# Building a binder against a carrier domain-containing protein from Actinomycetes

Target sequence: MPFTPEDEQRVHSLPKAEREIVLERIVLREFRVQLLMEESDELSVDENYFDLGLGSLQLTEVKEHLEQSFGCEVDTTLLFNNPTISQLLEHLDELITRSAGADRE

Starting binder sequence, a designed minibinder: SSKPLEILDEEIEVFFDEDGEISEIIFSLFVKFGEEINVSADVTVEDGKITDLDLSYEEDIEDNALYGLLFFSVVKKSKKIIEEYNQ

Predicted structure:
């Protein structure tokens, strides 16, 4: 199973360290689905994911699923100019933190 | 990158196979991305899903941000067309 609605709901309320673990798990699962990989397969977060075999259509599926899961808008320019999973994870954490931080002023 | 993509004009043609299902969507776009550019997109559809997408620029432009923004825009519009047709 890629992830559950409870995982999605909880990520916005998690402390930073726990949030990073959950985000990485969810994002890696999405990429593994598109790359037709199994959970046990190594997936580099620092390599260009187009070099790992991801196509542009597969990337749009990942973008859509993550946006629906987290209620955010993922920067398309970043996905194509900085094409690594690690850069996407940093971007998502910032988007989720920015959304949560708006209430703490 | 901070450069915006603006769609100034858009023409869309939808083609159907002999079973009456969407088989192709062709976009003719006039966009602004710093400069004004004519773009053609040819979307192949099989079993209600996009299986191929070809972007053609009027000029020799290599810009990853432009490519990504156009690609994603065309995918999003195509999925909406397919979904509405299959309702």
């Amino acid at each position: 199973m890629p992830f559950t609605p409870e995982d999605e709901q909880r990520v916005h309320s998690l402390p930073k360290a726990e949030r990073e673990i959950v985000l990485e798990r969810i994002v890696l699962r999405e990429f593994r689905v598109q790359l037709l990989m199994e959970e046990s397969d190594e997936l580099s977060v620092d390599e260009n994911y187009f070099d790992l075999g991801l196509g542009s259509l597969q990337l749009t599926e990942v973008k859509e699923h993550l946006e629906q899961s987290f209620g955010c808008e993922v920067d398309t320019t970043l996905l194509f100019n900085n094409p690594t999973i690690s850069q996407l994870l940093e971007h998502l954490d910032e988007l989720i933190t920015r959304s949560a931080g708006a209430d703490r002023e | 990158s901070s450069k915006p993509l603006e769609i100034l004009d858009e023409e869309i043609e939808v083609f159907f196979d002999e079973d009456g299902e969407i088989s192709e969507i062709i976009f003719s776009l006039f966009v602004k991305f710093g400069e004004e550019i004519n773009v053609s997109a040819d979307v192949t559809v099989e079993d209600g899903k996009i299986t191929d997408l070809d972007l053609s620029y009027e000029e020799d432009i290599e810009d990853n941000a432009l490519y990504g923004l156009l690609f994603f825009s065309v995918v999003k519009k195509s999925k909406k067309i397919i979904e509405e047709y299959n309702q």

Every structure and every binding outcome described here is computed by a model, and none has been measured in a laboratory.

## The binder's helix 1 across the target's helices

Q: Step 1 joins two replacements on the binder's helix 1, L69V + F71K. How does the pair compare with the starting design, the first parent sequence?

A: It is a far poorer predicted binder, so the parent sequence stays. In the parent, Leu69 sits against target Thr76, while Phe71 covers target Ser56, Leu57 and Thr60. The pair yields no reliable modelled complex, so its new contacts cannot be read. Putting a charged lysine where an aromatic ring met Leu57 is a likely problem, but the pair does not show how much each replacement contributes.

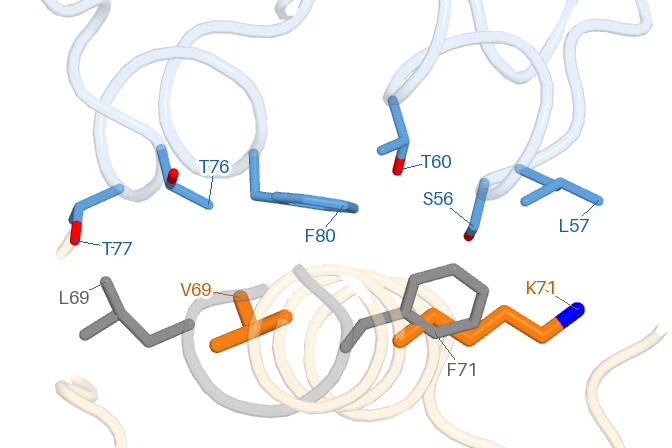
Close-up of L69V + F71K, with the old side chains in gray, the new ones in orange, and target Ser56, Leu57, Thr60, Thr76, Thr77 and Phe80 in blue. Each close-up shows one of several predicted models, with close polar atoms joined by dashes; a bond that most other predictions lack is treated as absent in the text.

Q: Step 2 makes N64Y + V75Q, two replacements further apart on the same helix. What happens to predicted binding?

A: The pair is predicted to weaken binding greatly, and the parent sequence is kept. Asn64 originally rests on target Phe80, and Val75 on target Thr60. With both changed, the model no longer places the binder dependably. Glutamine is more polar than valine and tyrosine much bulkier than asparagine; either change may be harmful, and the two are not separated here.

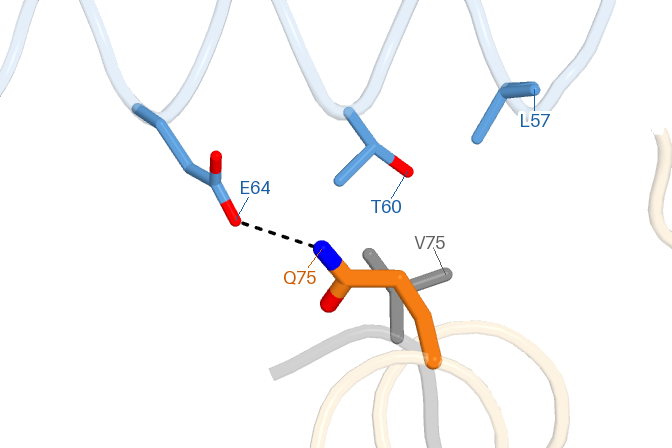
Close-up of V75Q, showing target Leu57, Thr60 and Glu64.

Q: Step 3 is a single replacement on helix 1, F72I. Does the smaller, non-aromatic side chain help or hurt?

A: It strongly outperforms the parent sequence in silico and becomes the new parent. Phe72 touches target Thr60 and Lys63; Ile72 keeps Thr60 and reaches Thr76 instead of Lys63. Elsewhere, binder Ser2 now meets target Thr77. A compact aliphatic side chain probably suits this spot better than a large ring.

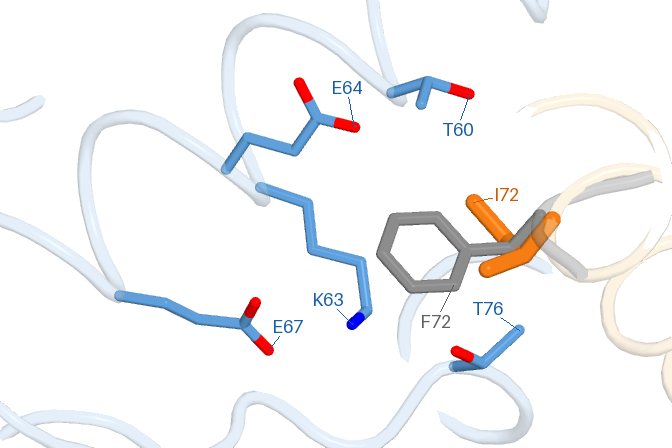
Close-up of F72I, with target Thr60, Lys63, Glu64, Glu67 and Thr76.

## Strand 4 and the N-terminal loop

Q: Step 4 moves to the binder's strand 4 with I50L, exchanging one aliphatic side chain for another of the same size. Is there a difference?

A: Almost none: the variant is predicted to bind about as well as the parent sequence, which is retained. Ile50 packs against target Leu57, and Leu50 does the same. The likely reason is that both side chains are equally greasy and equally large.

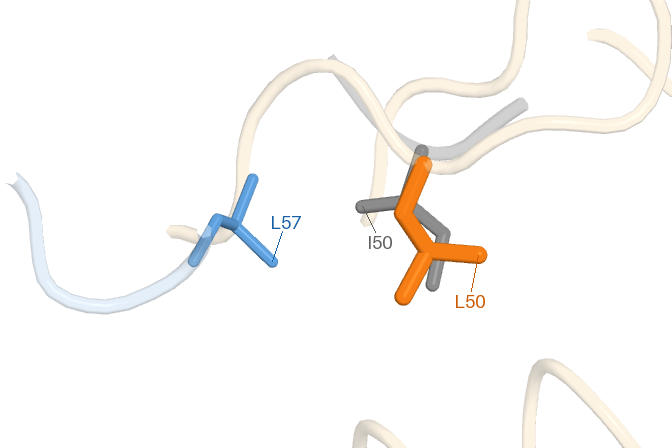
Close-up of I50L beside target Leu57.

Q: Step 5 turns to the loop at the binder's start, with P4T. What does this replacement do?

A: Predicted binding is essentially level, and the parent sequence is unchanged. Neither Pro4 nor Thr4 holds a lasting contact with the target. Two contacts shift elsewhere: binder Tyr67 gains a hydrogen bond to target Ser56, and binder Ser2 lets go of target Thr77. Neither shift comes with a visible change in outcome, so neither should be given much weight alone.

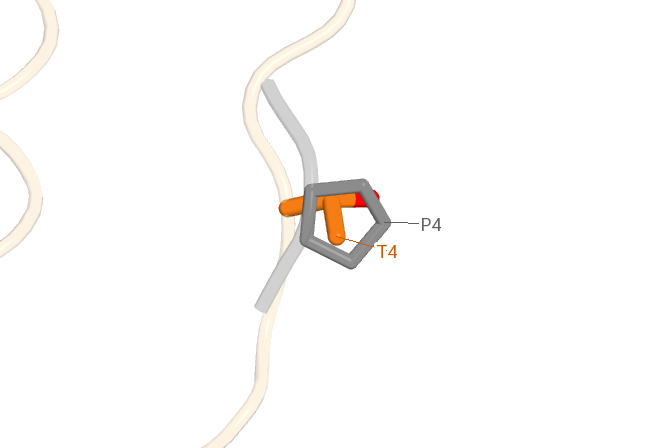
Close-up of P4T, where no target residue is close enough to be drawn.

Q: Step 6 returns to strand 4 with I50M. Can a longer, unbranched hydrophobic side chain stand in for isoleucine?

A: Not according to the model, which rates it a far poorer predicted binder; Ile50 stays in the parent sequence. Ile50 lies firmly against target Leu57, whereas Met50 makes only marginal contact with it. Ser2 also loses target Thr77, though step 5 shows the same loss without a penalty. Methionine is hydrophobic too, so shape and flexibility probably matter here as well as greasiness.

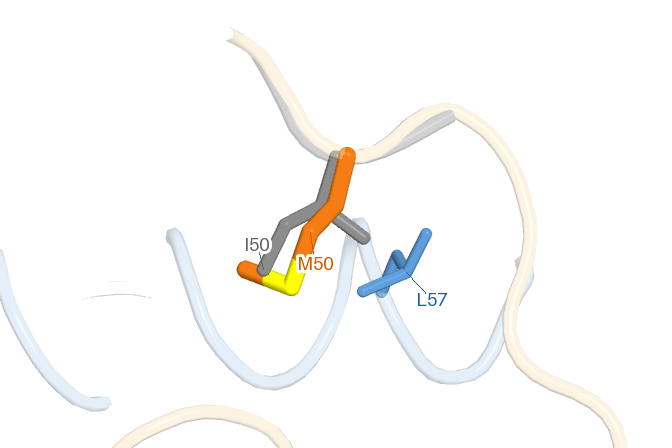
Close-up of I50M beside target Leu57.

Q: Step 7 tries I50R at the same position. How does a long, positively charged side chain fare?

A: It underperforms the parent sequence in silico by a wide margin and is not carried forward. The packing of Ile50 on target Leu57 has no readable successor, because the model finds no trustworthy arrangement for the variant. A charge facing a hydrophobic leucine is a plausible cause.

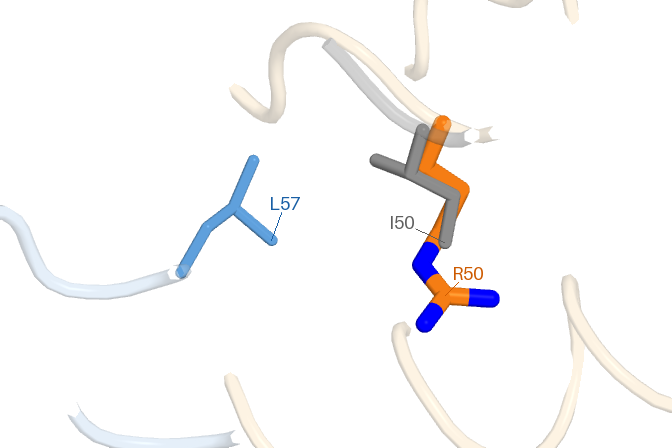
Close-up of I50R beside target Leu57.

## Helix 1 beside Thr76, Thr77 and the acidic pair

Q: Step 8 is L69Q on helix 1, a polar side chain for an aliphatic one. What follows?

A: Binding is predicted to weaken greatly, and the parent sequence keeps Leu69. That leucine packs on target Thr76; Gln69 instead forms a hydrogen bond with target Thr77. Meanwhile binder Ser2 and Ala65 both lose their contacts with Thr77. The new hydrogen bond apparently does not make up for the lost hydrophobic packing.

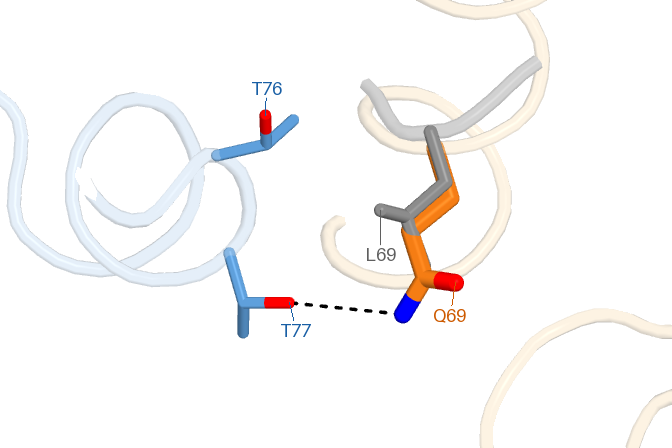
Close-up of L69Q, with target Thr76 and Thr77.

Q: Step 9 pairs A65Q + F71Y, both on helix 1. Does the pair improve on the parent sequence?

A: No, it is a far poorer predicted binder and is dropped. Ala65 is a small residue against target Thr77, and Phe71 packs on target Ser56 and Leu57. The variant has no dependable modelled pose. Glutamine is much larger than alanine and tyrosine adds a polar hydroxyl to the ring; either could be responsible, and this step cannot tell them apart.

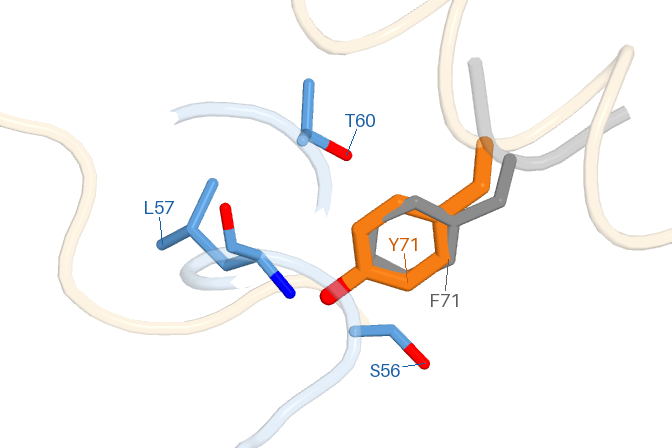
Close-up of F71Y, with target Ser56, Leu57 and Thr60.

Q: Step 10 is K79P, toward the far end of helix 1. What becomes of the binder?

A: In silico it falls far behind the parent sequence, where Lys79 therefore remains. Lys79 forms salt bridges with target Glu61 and Glu64, and no confident complex is modelled once proline replaces it. Proline has no charge to offer the two acids, which is a probable part of the loss.

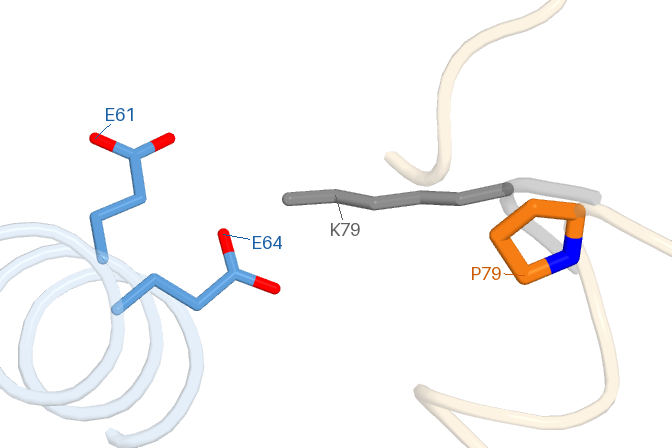
Close-up of K79P, with target Glu61 and Glu64.

Q: Step 11 places two arginines on helix 1, Y67R + L69R. Is this surface receptive to them?

A: The prediction is strongly unfavorable, and the parent sequence stands. Tyr67 packs on target Phe80 and Leu69 on target Thr76, and the double variant gives no pose from which replacement contacts could be trusted. Two added positive charges where an aromatic and an aliphatic side chain had packed may explain it, although the share of each is unknown.

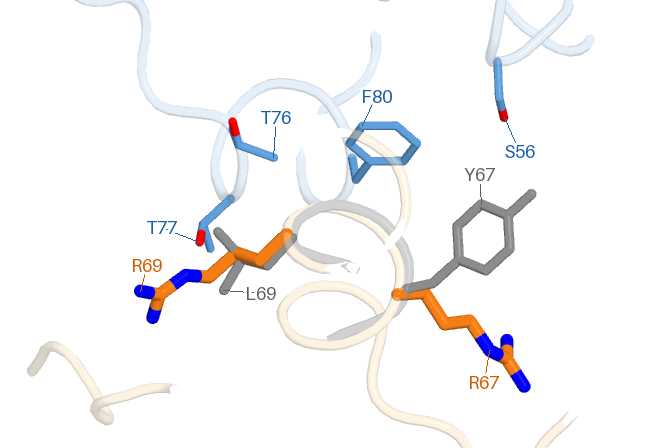
Close-up of Y67R + L69R, laid onto the earlier design's pose, with target Ser56, Thr76, Thr77 and Phe80.

## Strand 4 and both ends of the helix

Q: Step 12 is L53V on strand 4, trimming one aliphatic side chain to a smaller one. What is the effect?

A: The variant is a better predicted binder, by a plain margin, and becomes the parent sequence. Yet neither Leu53 nor Val53 keeps a steady contact with the target. The contacts therefore do not explain the gain; an indirect effect within the binder is possible but not shown.

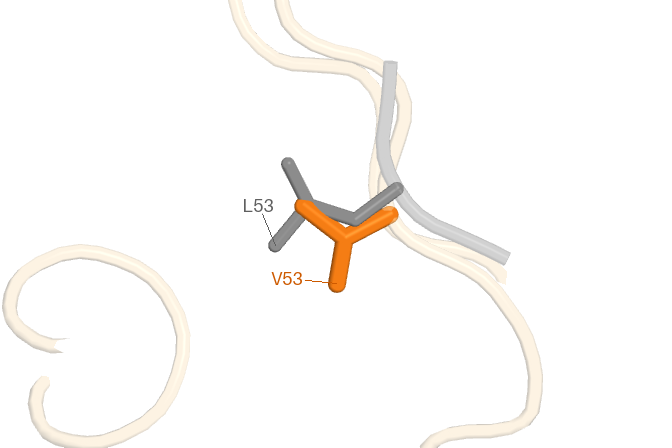
Close-up of L53V, where no target residue is close enough to be drawn.

Q: Step 13 joins N64V + K79R, touching two separate places on helix 1. How does the pair do?

A: It is predicted to bind less well than the parent sequence, which is kept. Val64 still packs on target Phe80, as Asn64 did, and Arg79 preserves the salt bridges to target Glu61 and Glu64. Tyr67 even gains a hydrogen bond to target Ser56. The listed contacts do not account for the decline, nor can it be assigned to one replacement.

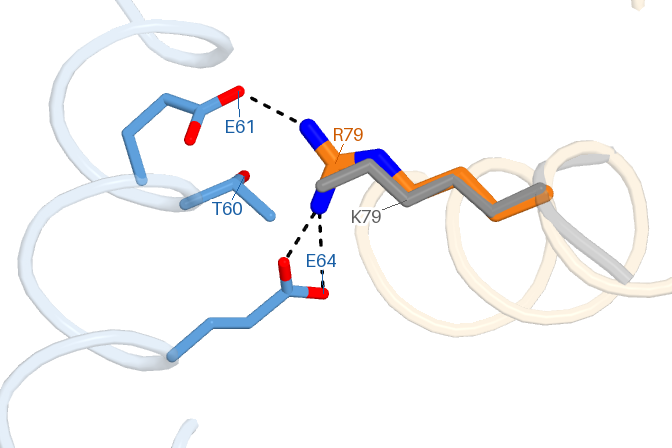
Close-up of K79R, with target Thr60, Glu61 and Glu64.

Q: Step 14 is D54E on strand 4, which lengthens an acidic side chain but keeps its charge. Does the prediction move?

A: Hardly at all; the two are computed to be about equal binders, and Asp54 stays in the parent sequence. Neither acid holds a steady contact with the target, which fits the flat result.

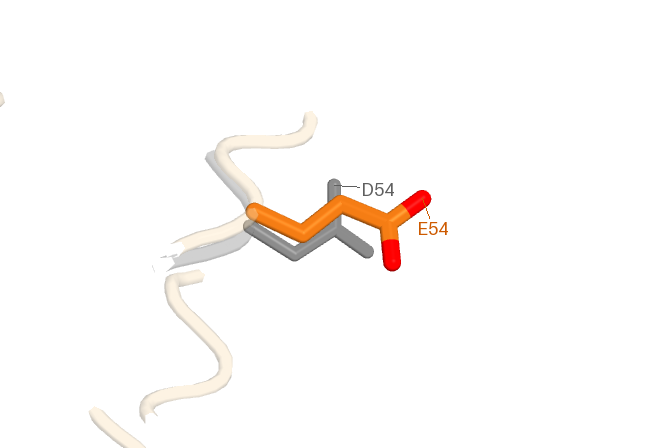
Close-up of D54E, where no target residue is close enough to be drawn.

## Helix 1 and the N-terminal loop together

Q: Step 15 combines L66F + I72V on helix 1. What does the model make of the pair?

A: It outperforms the parent sequence in silico, plainly though not dramatically, and takes its place. Position 66 has no steady target contact before or after. Ile72 touches target Thr60, Lys63 and Thr76, while the smaller Val72 keeps only Lys63 and Thr76. Fewer contacts accompany a better prediction, so contacts alone do not explain it, and the credit cannot be divided between the two.

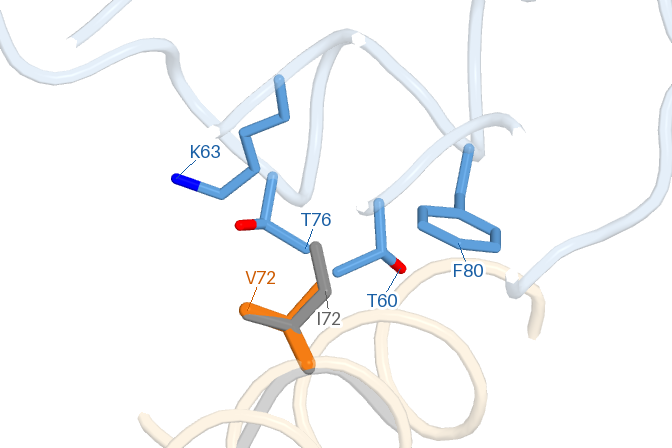
Close-up of I72V, with target Thr60, Lys63, Thr76 and Phe80.

Q: Step 16 pairs S2Q in the N-terminal loop with F71W on helix 1. Does a larger aromatic ring at 71 work in this company?

A: The pair is predicted to weaken binding greatly and is not adopted. Ser2 packs on target Thr77 and Phe71 on target Ser56 and Leu57, but the changed binder has no reliable modelled pose. Both new side chains are larger, so crowding is a reasonable suspicion, with the culprit left open.

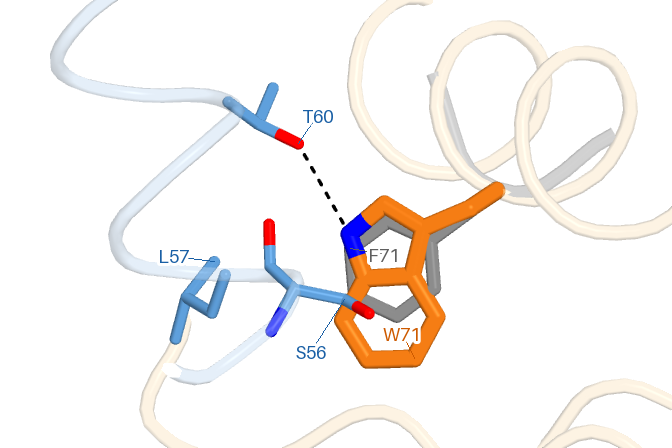
Close-up of F71W, with target Ser56, Leu57 and Thr60.

Q: Step 17 is Y67N on helix 1, removing an aromatic ring. What is the consequence?

A: The variant is a far poorer predicted binder, and Tyr67 is retained in the parent sequence. Tyr67 packs on target Phe80; Asn67 makes no steady contact with the target at all. Ser2 also leaves Thr77. Losing the ring that met another aromatic residue is the likely main cost.

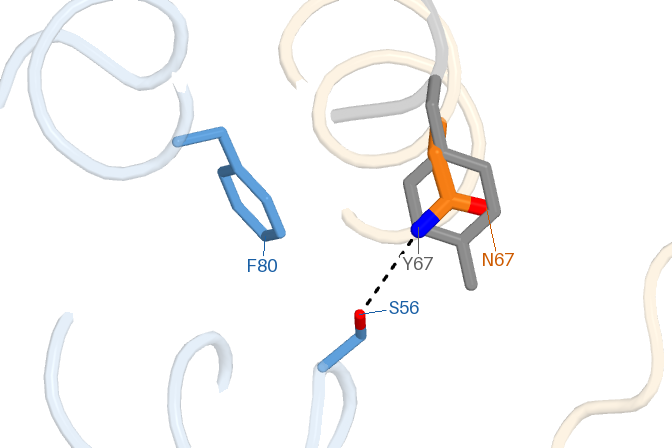
Close-up of Y67N, with target Ser56 and Phe80.

Q: Step 18 is L69P on helix 1. Does proline serve in leucine's place?

A: It underperforms the parent sequence by a wide margin in silico, so Leu69 remains. Pro69 still packs on target Thr76, but the neighbors suffer: Asn64 loses target Phe80, while Ser2 and Ala65 lose target Thr77. Proline commonly disrupts helices, which probably disturbs the surrounding contacts.

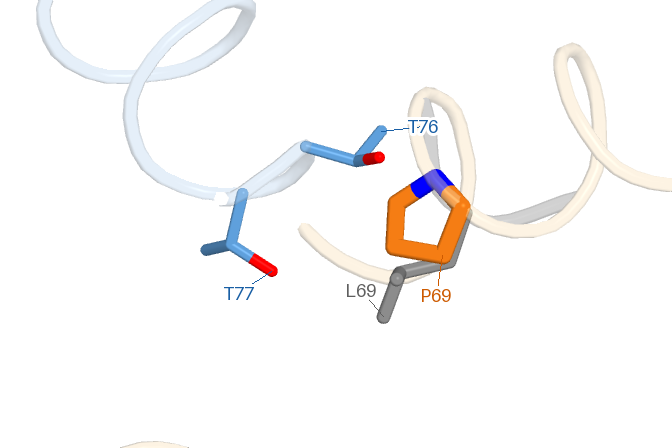
Close-up of L69P, with target Thr76 and Thr77.

## The resulting complex

The best design is the parent sequence left after step 18. It carries L53V, L66F and F72V relative to the start, and is a far better predicted binder than the starting design.

Final binder sequence: SSKPLEILDEEIEVFFDEDGEISEIIFSLFVKFGEEINVSADVTVEDGKITDVDLSYEEDIEDNAFYGLLFVSVVKKSKKIIEEYNQ

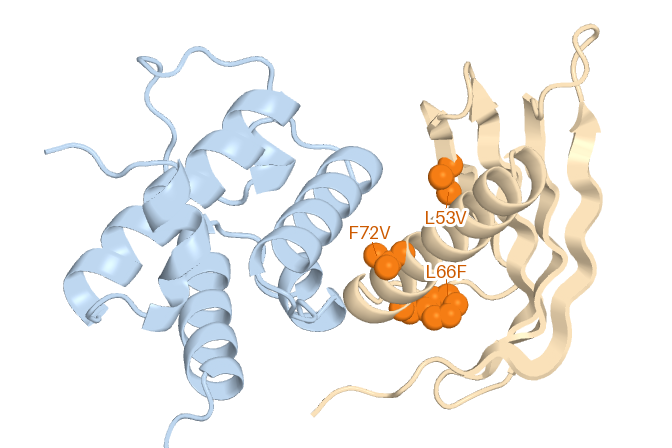
The whole final complex, with the target pale blue, the binder pale orange, and the side chains that differ from the start shown as orange spheres.

## What this target wants from a binder

The predictions favor a mostly hydrophobic helix 1 with a positive charge near its end, supported by one strand residue. At position 50, a branched aliphatic side chain, isoleucine or leucine, suits target Leu57; methionine and arginine do not. Position 69 favors leucine against Thr76, since glutamine and proline each fail alone. Position 67 needs its aromatic ring against Phe80, as asparagine shows. Position 72 favors a compact aliphatic side chain: isoleucine clearly beats phenylalanine, and valine appears in a still better design, though alongside L66F.

Position 79 calls for a positive charge facing Glu61 and Glu64. Lysine is the safe choice; arginine keeps the salt bridges, but has been seen only with N64V in a poorer design. Phenylalanine at 71 is also best left alone, although lysine, tyrosine and tryptophan there were each tried only with a second replacement. The same doubt covers changes to Ser2, Asn64, Ala65 and Val75.

The predictions advise against proline within helix 1 and against polar or charged side chains where the binder packs on Leu57 or Thr76. A new hydrogen bond is no guarantee of improvement: those to Ser56 and Thr77 appear without any predicted gain. Finally, positions away from the target deserve attention, because L53V helps without a steady contact, for reasons the model's contacts leave unexplained.